# Antibody Fv replacements at the interface with a DUF2190 domain-containing protein

Target, DUF2190 domain-containing protein: MSVSYEGIGQWAATFACGGVREGQVVKVSANGTVSGCEEGDRFCGMALAVSRDGTACTVALGGMVTAAYSGGTEPAAGWINLAADGNGGVAVVSAGGRSCLAVDVDSAARTVTFVL

Starting Fv, with heavy (HC) and light (LC) chains each numbered sequentially: VH: QVQLQQSGTELKKPGASVKISCKATGYTYKHYLMEWIKQRPGHGLEWIGEIAPYDGDTNYNENFKGKATFTANTSSNTVYMQLSSLTSEDSAVYYCARLRVVDYDAYWGQGTLVTVSA VL: DIVMTQSQKFMSTSVGDRVSVTCKASQNVGNSLAWYQEKPGQSPKTLIYSASNRHSGVPDRFTGSASGTDFTLTITNVQSEDLAEYFCQQRYNNIHTFGGGTKLEIK

The two are predicted to dock like this:
């Protein structure tokens, strides 16, 4: 039996952006503005939707999200440190990043669901 | 490509201290781990510890606590290791290795020979 | 501490052969394992990170694999320049230990 985490309380806001794609982790880069992350960056949330002209995006800032993961350490359920992997997803890190509660790991899809 | 340049050979007397530098040049990521490794003939490679300069974390091998101290200057992309109260057992080649935080892929410095003799 | 055991301290082979260097962890380390090559007179260089990923510039004749706590560096079509000592290192916990090394001699 699988559990669905979609639609469980998210807090989102709209930011100015450039070069951001749906589903990637983002960081605040200026007042009211987000950008994509470099590897190791502490992300503020995940882009849920991007405007047609690419200049605005809706960012999840709280709640549960599912991100692609990469890197040398397989995520485990429980408290882990996540940072941006530089390709729009996340990686488990031993230094920096942010503490996140991981609630589901899909090793076949290489995705992790966690609380922002 | 990341390149690491370590400071030169050190000749010291017992009881002195030494500070070894490791400077990164080329393309470098903001977030990284810098590990320090000791190599003596017949003893293989010993992990001394690590520092994440941008993130402020350090970890030391218990055997080197009180012996080794790491510091960093992030604006110059340089990490330092100080070895205190030198003895002949501290004579070794010391390597720095710079690791990506996301997958621990590593780039090694050229090594620094430290010789401690009376 | 997690002990990394390279049971073969010395191996001898010939150009063109296939060899396997092994490393056993005393406990589960996931894929948090690297392989390093130290040629005579040179500093160590990374061959493999994350158990199976080749470092940039490493030929594809070097492969890393894992089964449980057993890790293997396989070298196919061995070349004379592969004369080196090979080390594994785990980075699973806060103390990152090395294996004792395996010296590969090329006839």
């Amino acid at each position: 039996m699988s559990v669905s985490y979609e639609g469980i309380g998210q807090w989102a806001a709209t930011f100015a952006c450039g070069g951001v794609r749906e589903g990637q982790v983002v960081k605040v880069s200026a007042n009211g503005t987000v950008s994509g992350c470099e590897e190791g960056d502490r992300f503020c949330g995940m882009a849920l939707a991007v405007s047609r002209d690419g200049t605005a995006c809706t960012v999840a800032l709280g709640g549960m999200v599912t991100a692609a993961y990469s890197g040398g350490t397989e995520p485990a359920a429980g408290w882990i440190n996540l940072a941006a992997d530089g390709n729009g997803g996340v990686a488990v890190v031993s230094a920096g990043g942010r503490s996140c509660l991981a609630v589901d790991v899909d090793s076949a899809a290489r995705t992790v669901t966690f609380v922002l | 490509q990341v390149q690491l340049q370590q400071s030169g050979t050190e000749l010291k007397k017992p009881g002195a201290s030494v500070k070894i530098s490791c400077k990164a040049t080329g393309y470098t990521y903001k977030h990284y781990l810098m590990e320090w490794i000791k190599q003596r003939p017949g003893h293989g490679l010993e992990w001394i510890g690590e520092i994440a300069p941008y993130d402020g974390d350090t970890n030391y091998n218990e055997n080197f606590k009180g012996k080794a101290t790491f510091t960093a200057n992030t604006s110059s992309n340089t990490v330092y290791m100080q070895l205190s109260s030198l003895t002949s057992e501290d004579s070794a080649v010391y390597y720095c290795a710079r690791l990506r935080v996301v997958d621990y892929d590593a780039y090694w410095g050229q090594g620094t020979l430290v010789t401690v003799s009376a | 501490d997690i002990v990394m055991t390279q049971s073969q301290k010395f191996m001898s082979t010939s150009v063109g052969d296939r060899v396997s260097v092994t490393c056993k962890a005393s406990q589960n380390v996931g894929n948090s394992l690297a392989w390093y090559q130290e040629k005579p007179g040179q500093s160590p260089k990374t061959l493999i990170y994350s158990a199976s990923n080749r470092h940039s510039g490493v030929p594809d004749r070097f492969t890393g694999s894992a089964s449980g706590t057993d890790f293997t560096l396989t070298i196919t079509n061995v070349q004379s320049e592969d004369l080196a000592e090979y080390f594994c290192q785990q980075r699973y916990n806060n103390i990152h230990t090395f294996g004792g090394g395996t010296k590969l001699e090329i006839k």

All structures and binding outcomes here come from computational prediction, not from laboratory measurement.

## The heavy-chain loops and CDR-L2

Candidate 1, HC p.Asp55Leu, scores below its parent, the starting Fv. In CDR-H2, Asp55 rests against target Ala95 and Gly96, whereas leucine keeps only Gly96. LC Asn31 also loses its hydrogen bond to the target Gly72 backbone. A larger, nonpolar group apparently fits this loop less well.

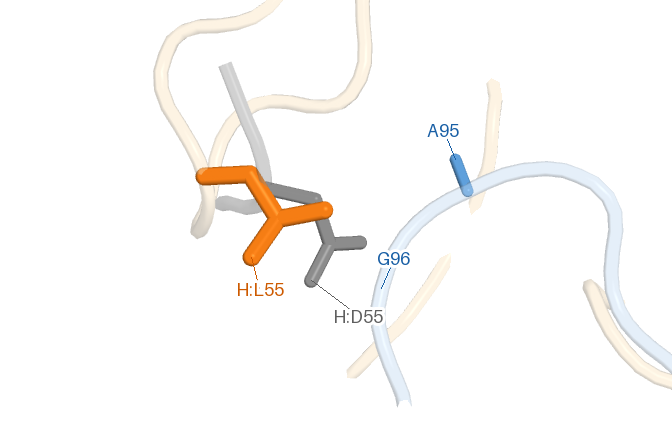
HC p.Asp55Leu beside target Ala95 and Gly96, with the old side chain gray, the new one orange and target residues blue. In every panel, a dashed line is a polar contact in that particular model; the text goes by what most predictions agree on, which may be fewer bonds.

Candidate 2, HC p.Leu33Val + LC p.Ser50Asp, scores far below the parent. HC Leu33 (CDR-H1) only grazes target Ser94 and Ala95, and LC Ser50 (CDR-L2) grazes target Gly72. The variant cannot be placed reliably on the target, and such light contacts do not explain why.

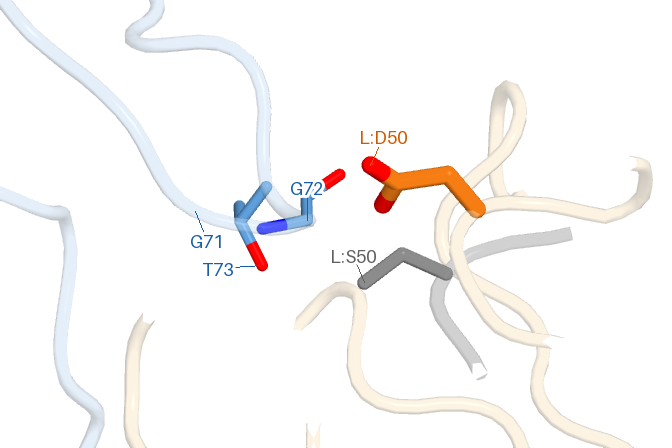
LC p.Ser50Asp with target Gly71, Gly72 and Thr73.

Candidate 3, HC p.Arg100Tyr, is expected to be a much weaker binder. Arg100 in CDR-H3 forms a salt bridge with target Glu39, which neutral tyrosine cannot reproduce. No dependable binding mode emerges, suggesting that this charge pair helps anchor the Fv.

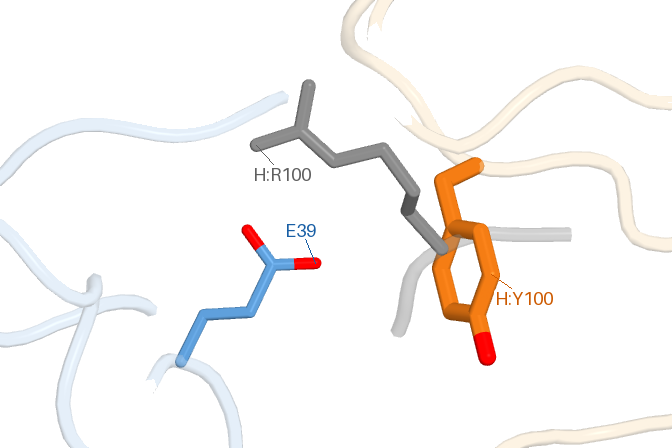
HC p.Arg100Tyr overlaid on the parent's pose, with target Glu39.

Candidate 4, HC p.Asp103Thr, scores above the parent and replaces it. Asp103 in CDR-H3 lies against target Gly71, while threonine makes no lasting contact. Elsewhere, HC Glu50 gains a hydrogen bond to target Ser94, HC Ala52 meets target Ala95, and HC Asp57 bonds to the target Gly96 backbone. HC Tyr104 trades its earlier bond to target Ser94 for one to that residue's backbone, and LC Asn31 releases target Gly72. The benefit seems indirect, perhaps a reseating of CDR-H2 once an unpaired charge is gone.

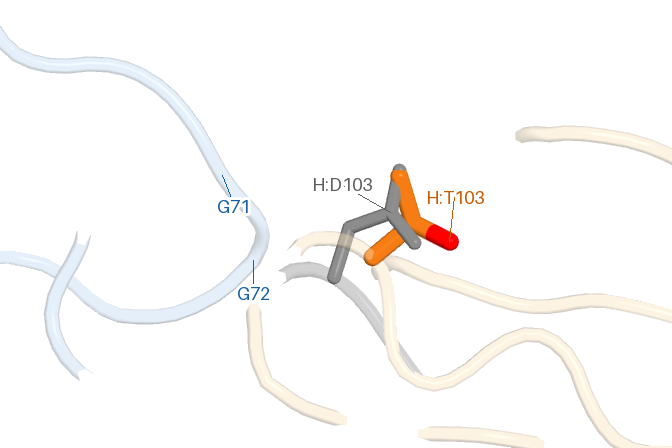
HC p.Asp103Thr with target Gly71 and Gly72.

## CDR-H1, CDR-H3 and their neighbors

Candidate 5, HC p.Tyr29Leu + HC p.His31Lys + HC p.Val101Ile + LC p.His96Tyr, falls far below the new parent. There, HC Tyr29 and Val101 touch target Glu39, HC His31 lies on target Gly40 and hydrogen-bonds to target Asp41, and LC His96 brushes target Ser94. The variant's placement is uncertain, so no single replacement can be blamed.

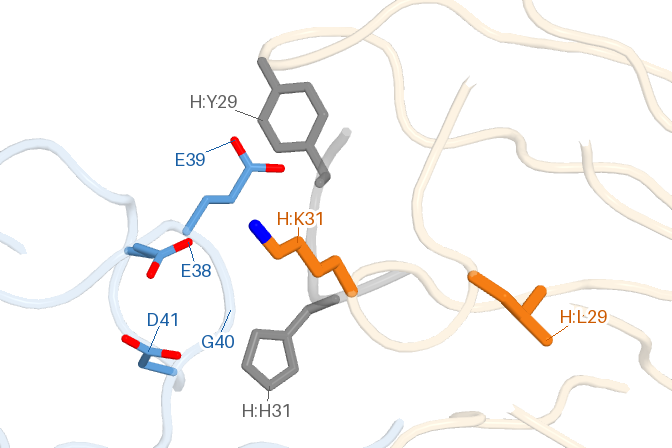
HC p.His31Lys and HC p.Tyr29Leu overlaid on the parent's pose, with target Glu38, Glu39, Gly40 and Asp41.

Candidate 6, HC p.Asp55Ala + HC p.Tyr104Pro, is expected to bind much more weakly. The parent's Asp55 contacts target Gly96, and its Tyr104 bonds to the target Ser94 backbone. The variant finds no convincing pose. Proline lacks hydrogen-bond donors and may distort CDR-H3, but its effect is not separated from alanine's.

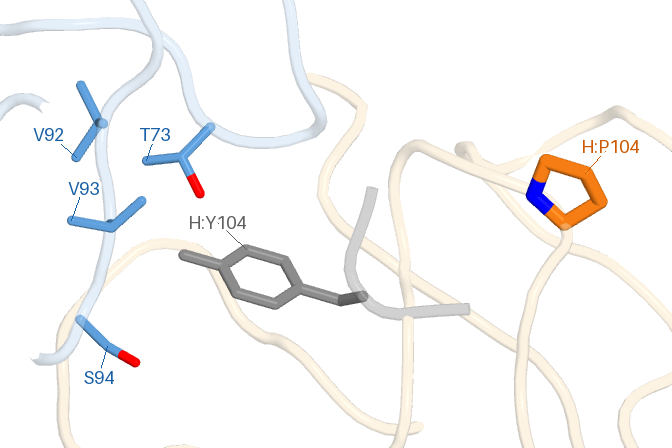
HC p.Tyr104Pro overlaid on the parent's pose, with target Thr73, Val92, Val93 and Ser94.

Candidate 7, HC p.Val102Thr + LC p.Arg91His, scores below the parent. Threonine preserves valine's packing against target Glu39 and Ala91 and its backbone bond with target Gly72, and adds a hydrogen bond to Glu39. In CDR-L3, arginine skims target Thr73 and Ser94, histidine only Thr73. HC Arg100 gains packing on target Glu39, but HC Tyr29 leaves it and LC Ser32 loses its bonds to target Gly72. These losses may outweigh the gains.

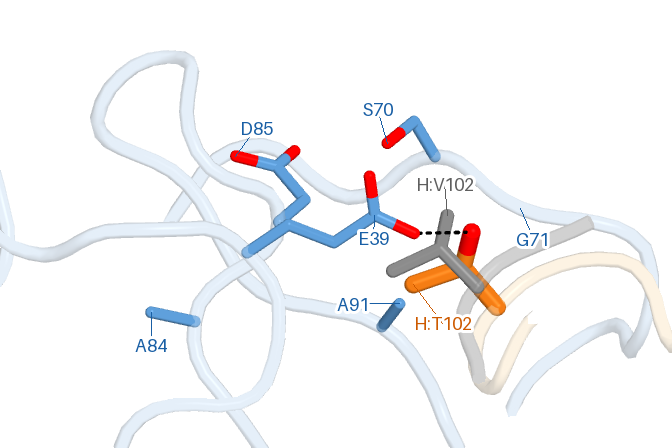
HC p.Val102Thr with target Glu39, Ser70, Gly71, Ala84, Asp85 and Ala91.

Candidate 8, HC p.Tyr29Phe + HC p.Arg100Met, scores far below the parent and cannot be positioned with confidence. Both original residues meet target Glu39, tyrosine by packing and arginine by a salt bridge. Losing the hydroxyl and the positive charge plausibly leaves that carboxylate short of polar partners.

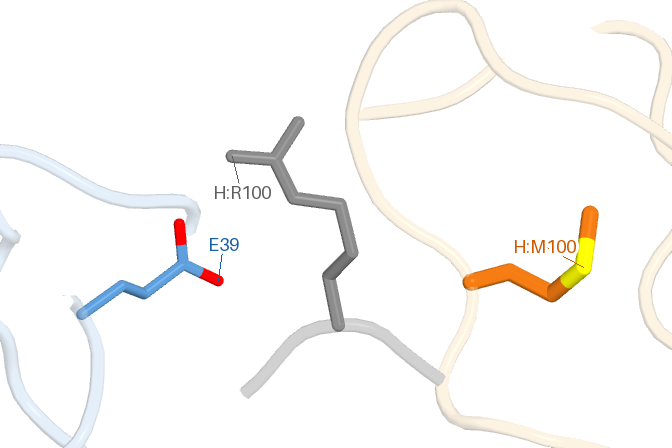
HC p.Arg100Met overlaid on the parent's pose, with target Glu39.

## CDR-L1, CDR-L3 and the heavy-chain contacts

Candidate 9, LC p.Ser32Tyr, is expected to be a weaker binder. Ser32 in CDR-L1 hydrogen-bonds with target Gly72 and Thr73. Tyrosine merely leans on Thr73, and LC Tyr92 loses its own contact there. The ring is probably too bulky for this close approach to the target backbone.

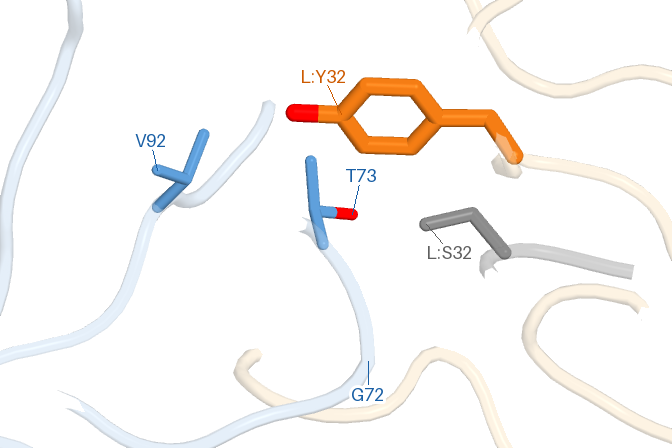
LC p.Ser32Tyr with target Gly72, Thr73 and Val92.

Candidate 10, HC p.Val101His + HC p.Thr103Asn, lands far below the parent, with no trustworthy pose. Val101 touches target Glu39 in the parent, while Thr103 has no persistent partner. Both replacements remove β-branching, which could alter the shape of CDR-H3, though neither is tested alone.

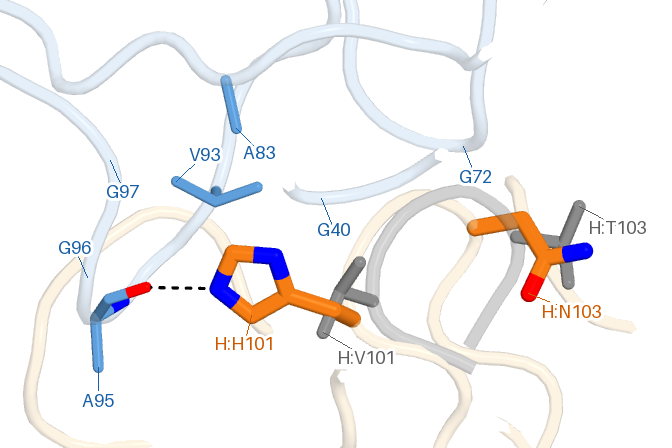
HC p.Val101His and HC p.Thr103Asn with target Gly40, Gly72, Ala83, Val93, Ala95, Gly96 and Gly97.

Candidate 11, HC p.Tyr29Phe, scores far below the parent. Removing just the hydroxyl from the ring beside target Glu39 leaves no reliable complex, which could by itself account for candidate 8. A polar tip seems important here, although the parent shows only packing.

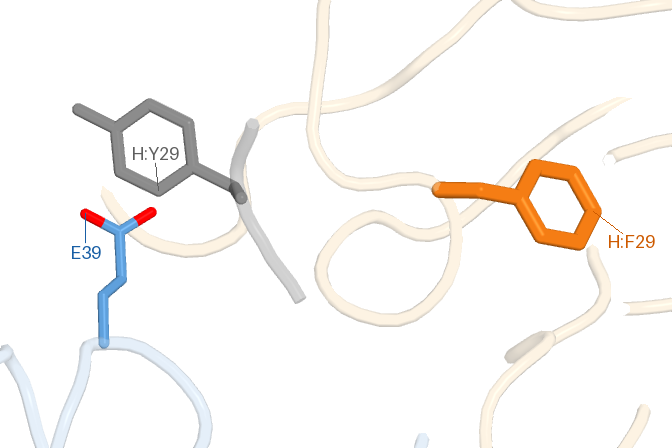
HC p.Tyr29Phe overlaid on the parent's pose, with target Glu39.

Candidate 12, HC p.Val101Ile + LC p.Arg91His, is expected to be a stronger binder and becomes the parent. HC residue 101 moves from target Glu39 to target Val93, a more natural partner for an aliphatic side chain, while LC His91 again only skims target Thr73. HC Leu33 settles on target Ala95 and HC Arg100 on target Glu39. LC Ser32 loses its backbone-to-backbone bond with target Gly72, and LC Tyr92 leaves target Thr73. Better hydrophobic packing is a plausible cause, but neither replacement is isolated.

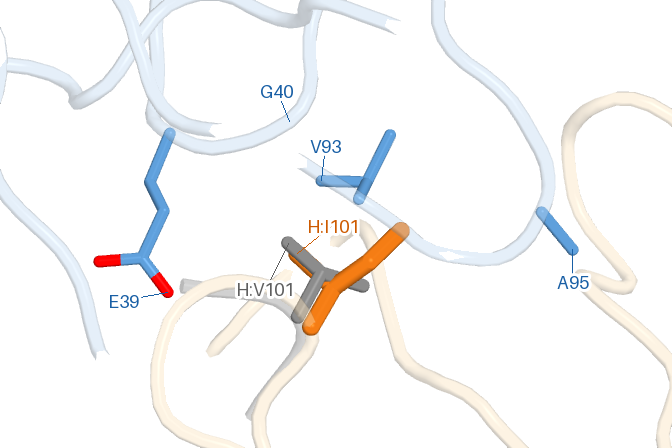
HC p.Val101Ile with target Glu39, Gly40, Val93 and Ala95.

## The Ala95–Gly96 loop and Glu39 of the target

Candidate 13, HC p.Ala52Leu, scores below this parent. Leucine touches target Ala95 as alanine does, and HC Ile101 picks up target Gly40. However, HC Leu33 loses Ala95, and HC Asp55 and Asp57 no longer pack against target Gly96. The extra bulk appears to hold the target loop away.

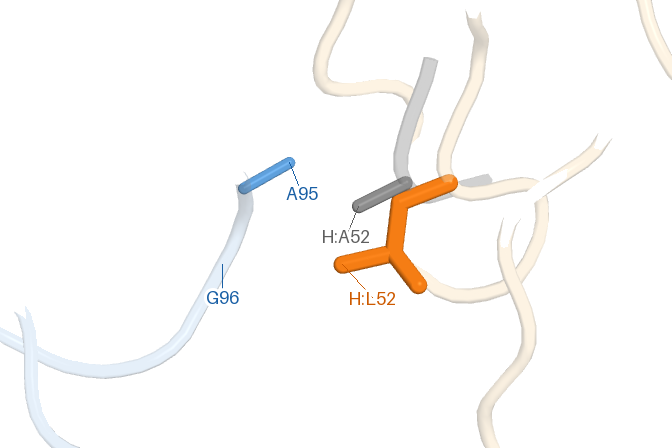
HC p.Ala52Leu with target Ala95 and Gly96.

Candidate 14, HC p.Arg100Asn, is expected to bind more weakly. A neutral hydrogen bond to target Glu39 replaces arginine's salt bridge and packing. The LC His91 backbone gains a bond to target Thr73, apparently without making up for the lost charge and reach.

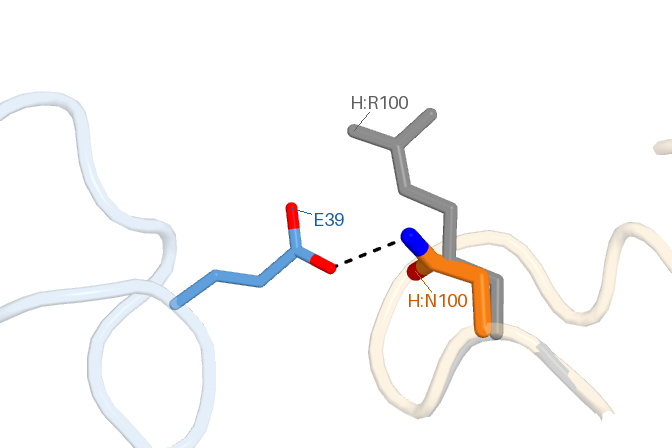
HC p.Arg100Asn with target Glu39.

Candidate 15, HC p.Tyr29Glu + HC p.Ala52Thr + HC p.Asp55Thr + HC p.Tyr104Phe, scores far below the parent. Glu29 brings a like charge close to target Glu39. Thr52 hardly reaches target Ala95, Thr55 lets go of target Gly96, and Phe104 touches target Ser94 without tyrosine's hydrogen bond. HC Leu33 loses its packing, and HC Glu50 and Asp57 their hydrogen bonds, along the same loop. Repulsion and loosened contacts probably both contribute.

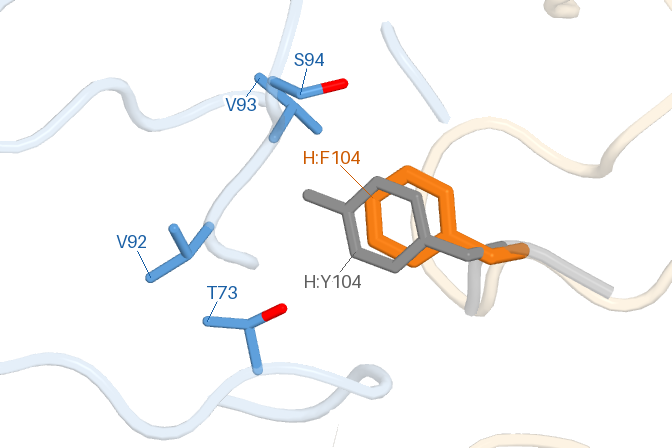
HC p.Tyr104Phe with target Thr73, Val92, Val93 and Ser94.

Candidate 16, HC p.Ala52Leu + LC p.Ser32Ala, also scores below the parent. Leu52 keeps target Ala95 but brings the same neighboring losses as in candidate 13. LC Ala32 exchanges serine's hydrogen bonds to target Gly72 and Thr73 for a backbone bond with Gly72. Leucine may be enough to explain the decline.

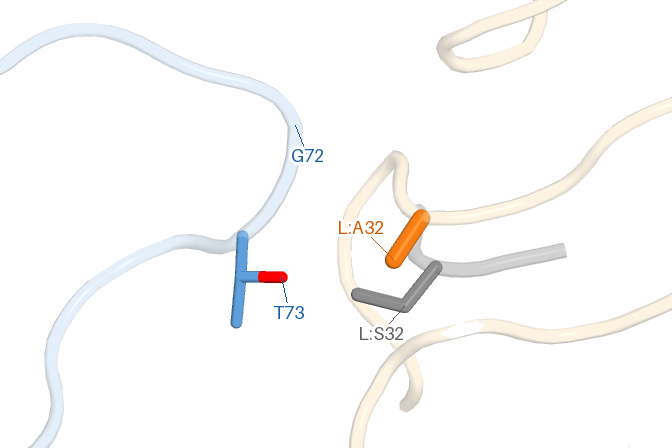
LC p.Ser32Ala with target Gly72 and Thr73.

Candidate 17, HC p.Tyr29Arg + HC p.Val102Thr + LC p.Val29Ile + LC p.Ser32Ala, scores above the parent and is carried forward. HC Arg29 turns packing against target Glu39 into a salt bridge, and HC Thr102 adds a hydrogen bond to Glu39 while keeping valine's contacts. LC residue 29 has no steady partner before or after. LC Ala32 gives up serine's bonds and only brushes target Gly72 and Thr73, while the LC His91 backbone bonds to Thr73. Fuller pairing of target Glu39 is a likely explanation, but credit cannot be divided, and Thr102 also appears in the lower-scoring candidate 7.

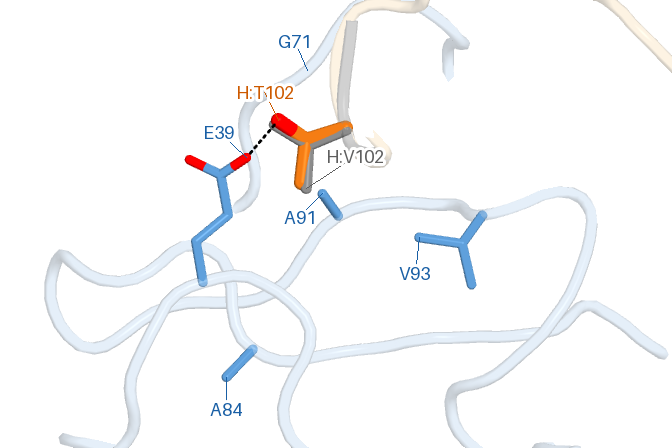
HC p.Val102Thr with target Glu39, Gly71, Ala84, Ala91 and Val93.

## The interface as a whole

Candidate 17 is the best design overall, scoring far above the starting Fv with a confidently modelled interface. It combines the replacements of candidates 4, 12 and 17.

Its sequence is: VH: QVQLQQSGTELKKPGASVKISCKATGYTRKHYLMEWIKQRPGHGLEWIGEIAPYDGDTNYNENFKGKATFTANTSSNTVYMQLSSLTSEDSAVYYCARLRITTYDAYWGQGTLVTVSA VL: DIVMTQSQKFMSTSVGDRVSVTCKASQNIGNALAWYQEKPGQSPKTLIYSASNRHSGVPDRFTGSASGTDFTLTITNVQSEDLAEYFCQQHYNNIHTFGGGTKLEIK

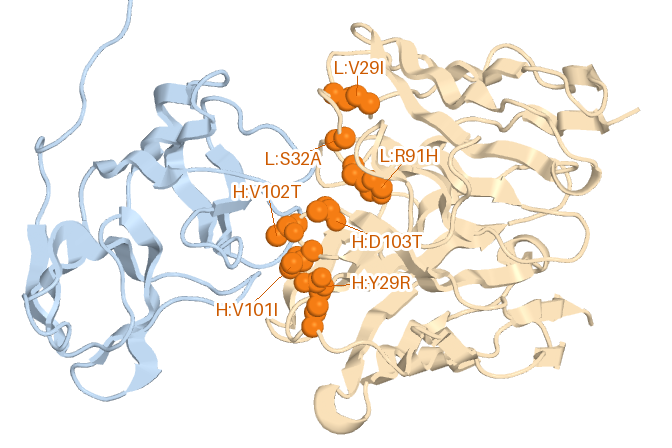
The whole complex, with the target pale blue, the Fv pale orange and side chains that differ from the start as orange spheres.

The predictions favor positive charges and hydrogen-bond donors around the target's acidic loop. Arginines at HC 29 and 100 and threonine at HC 102 meet target Glu39, while HC Lys30 and His31 pair with target Asp41.

Along target Val93 to Gly96, they favor a close fit: aliphatic side chains at HC 33 and 101, a small alanine at HC 52, and aspartate at HC 55. HC Glu50, Asp57, Asn59 and Tyr104 supply hydrogen bonds, mostly to the target backbone. Near target Gly71 to Thr73, the preferred designs have neutral threonine at HC 103, a small residue at LC 32 and a backbone bond from HC 102, with LC His91 and Tyr92 meeting Thr73.

The predictions argue against nonpolar or acidic residues at HC 29, loss of the charge at HC 100, and added bulk at HC 52, HC 55 or LC 32. Replacing HC Tyr104 also looks risky, though it is only tried alongside other changes.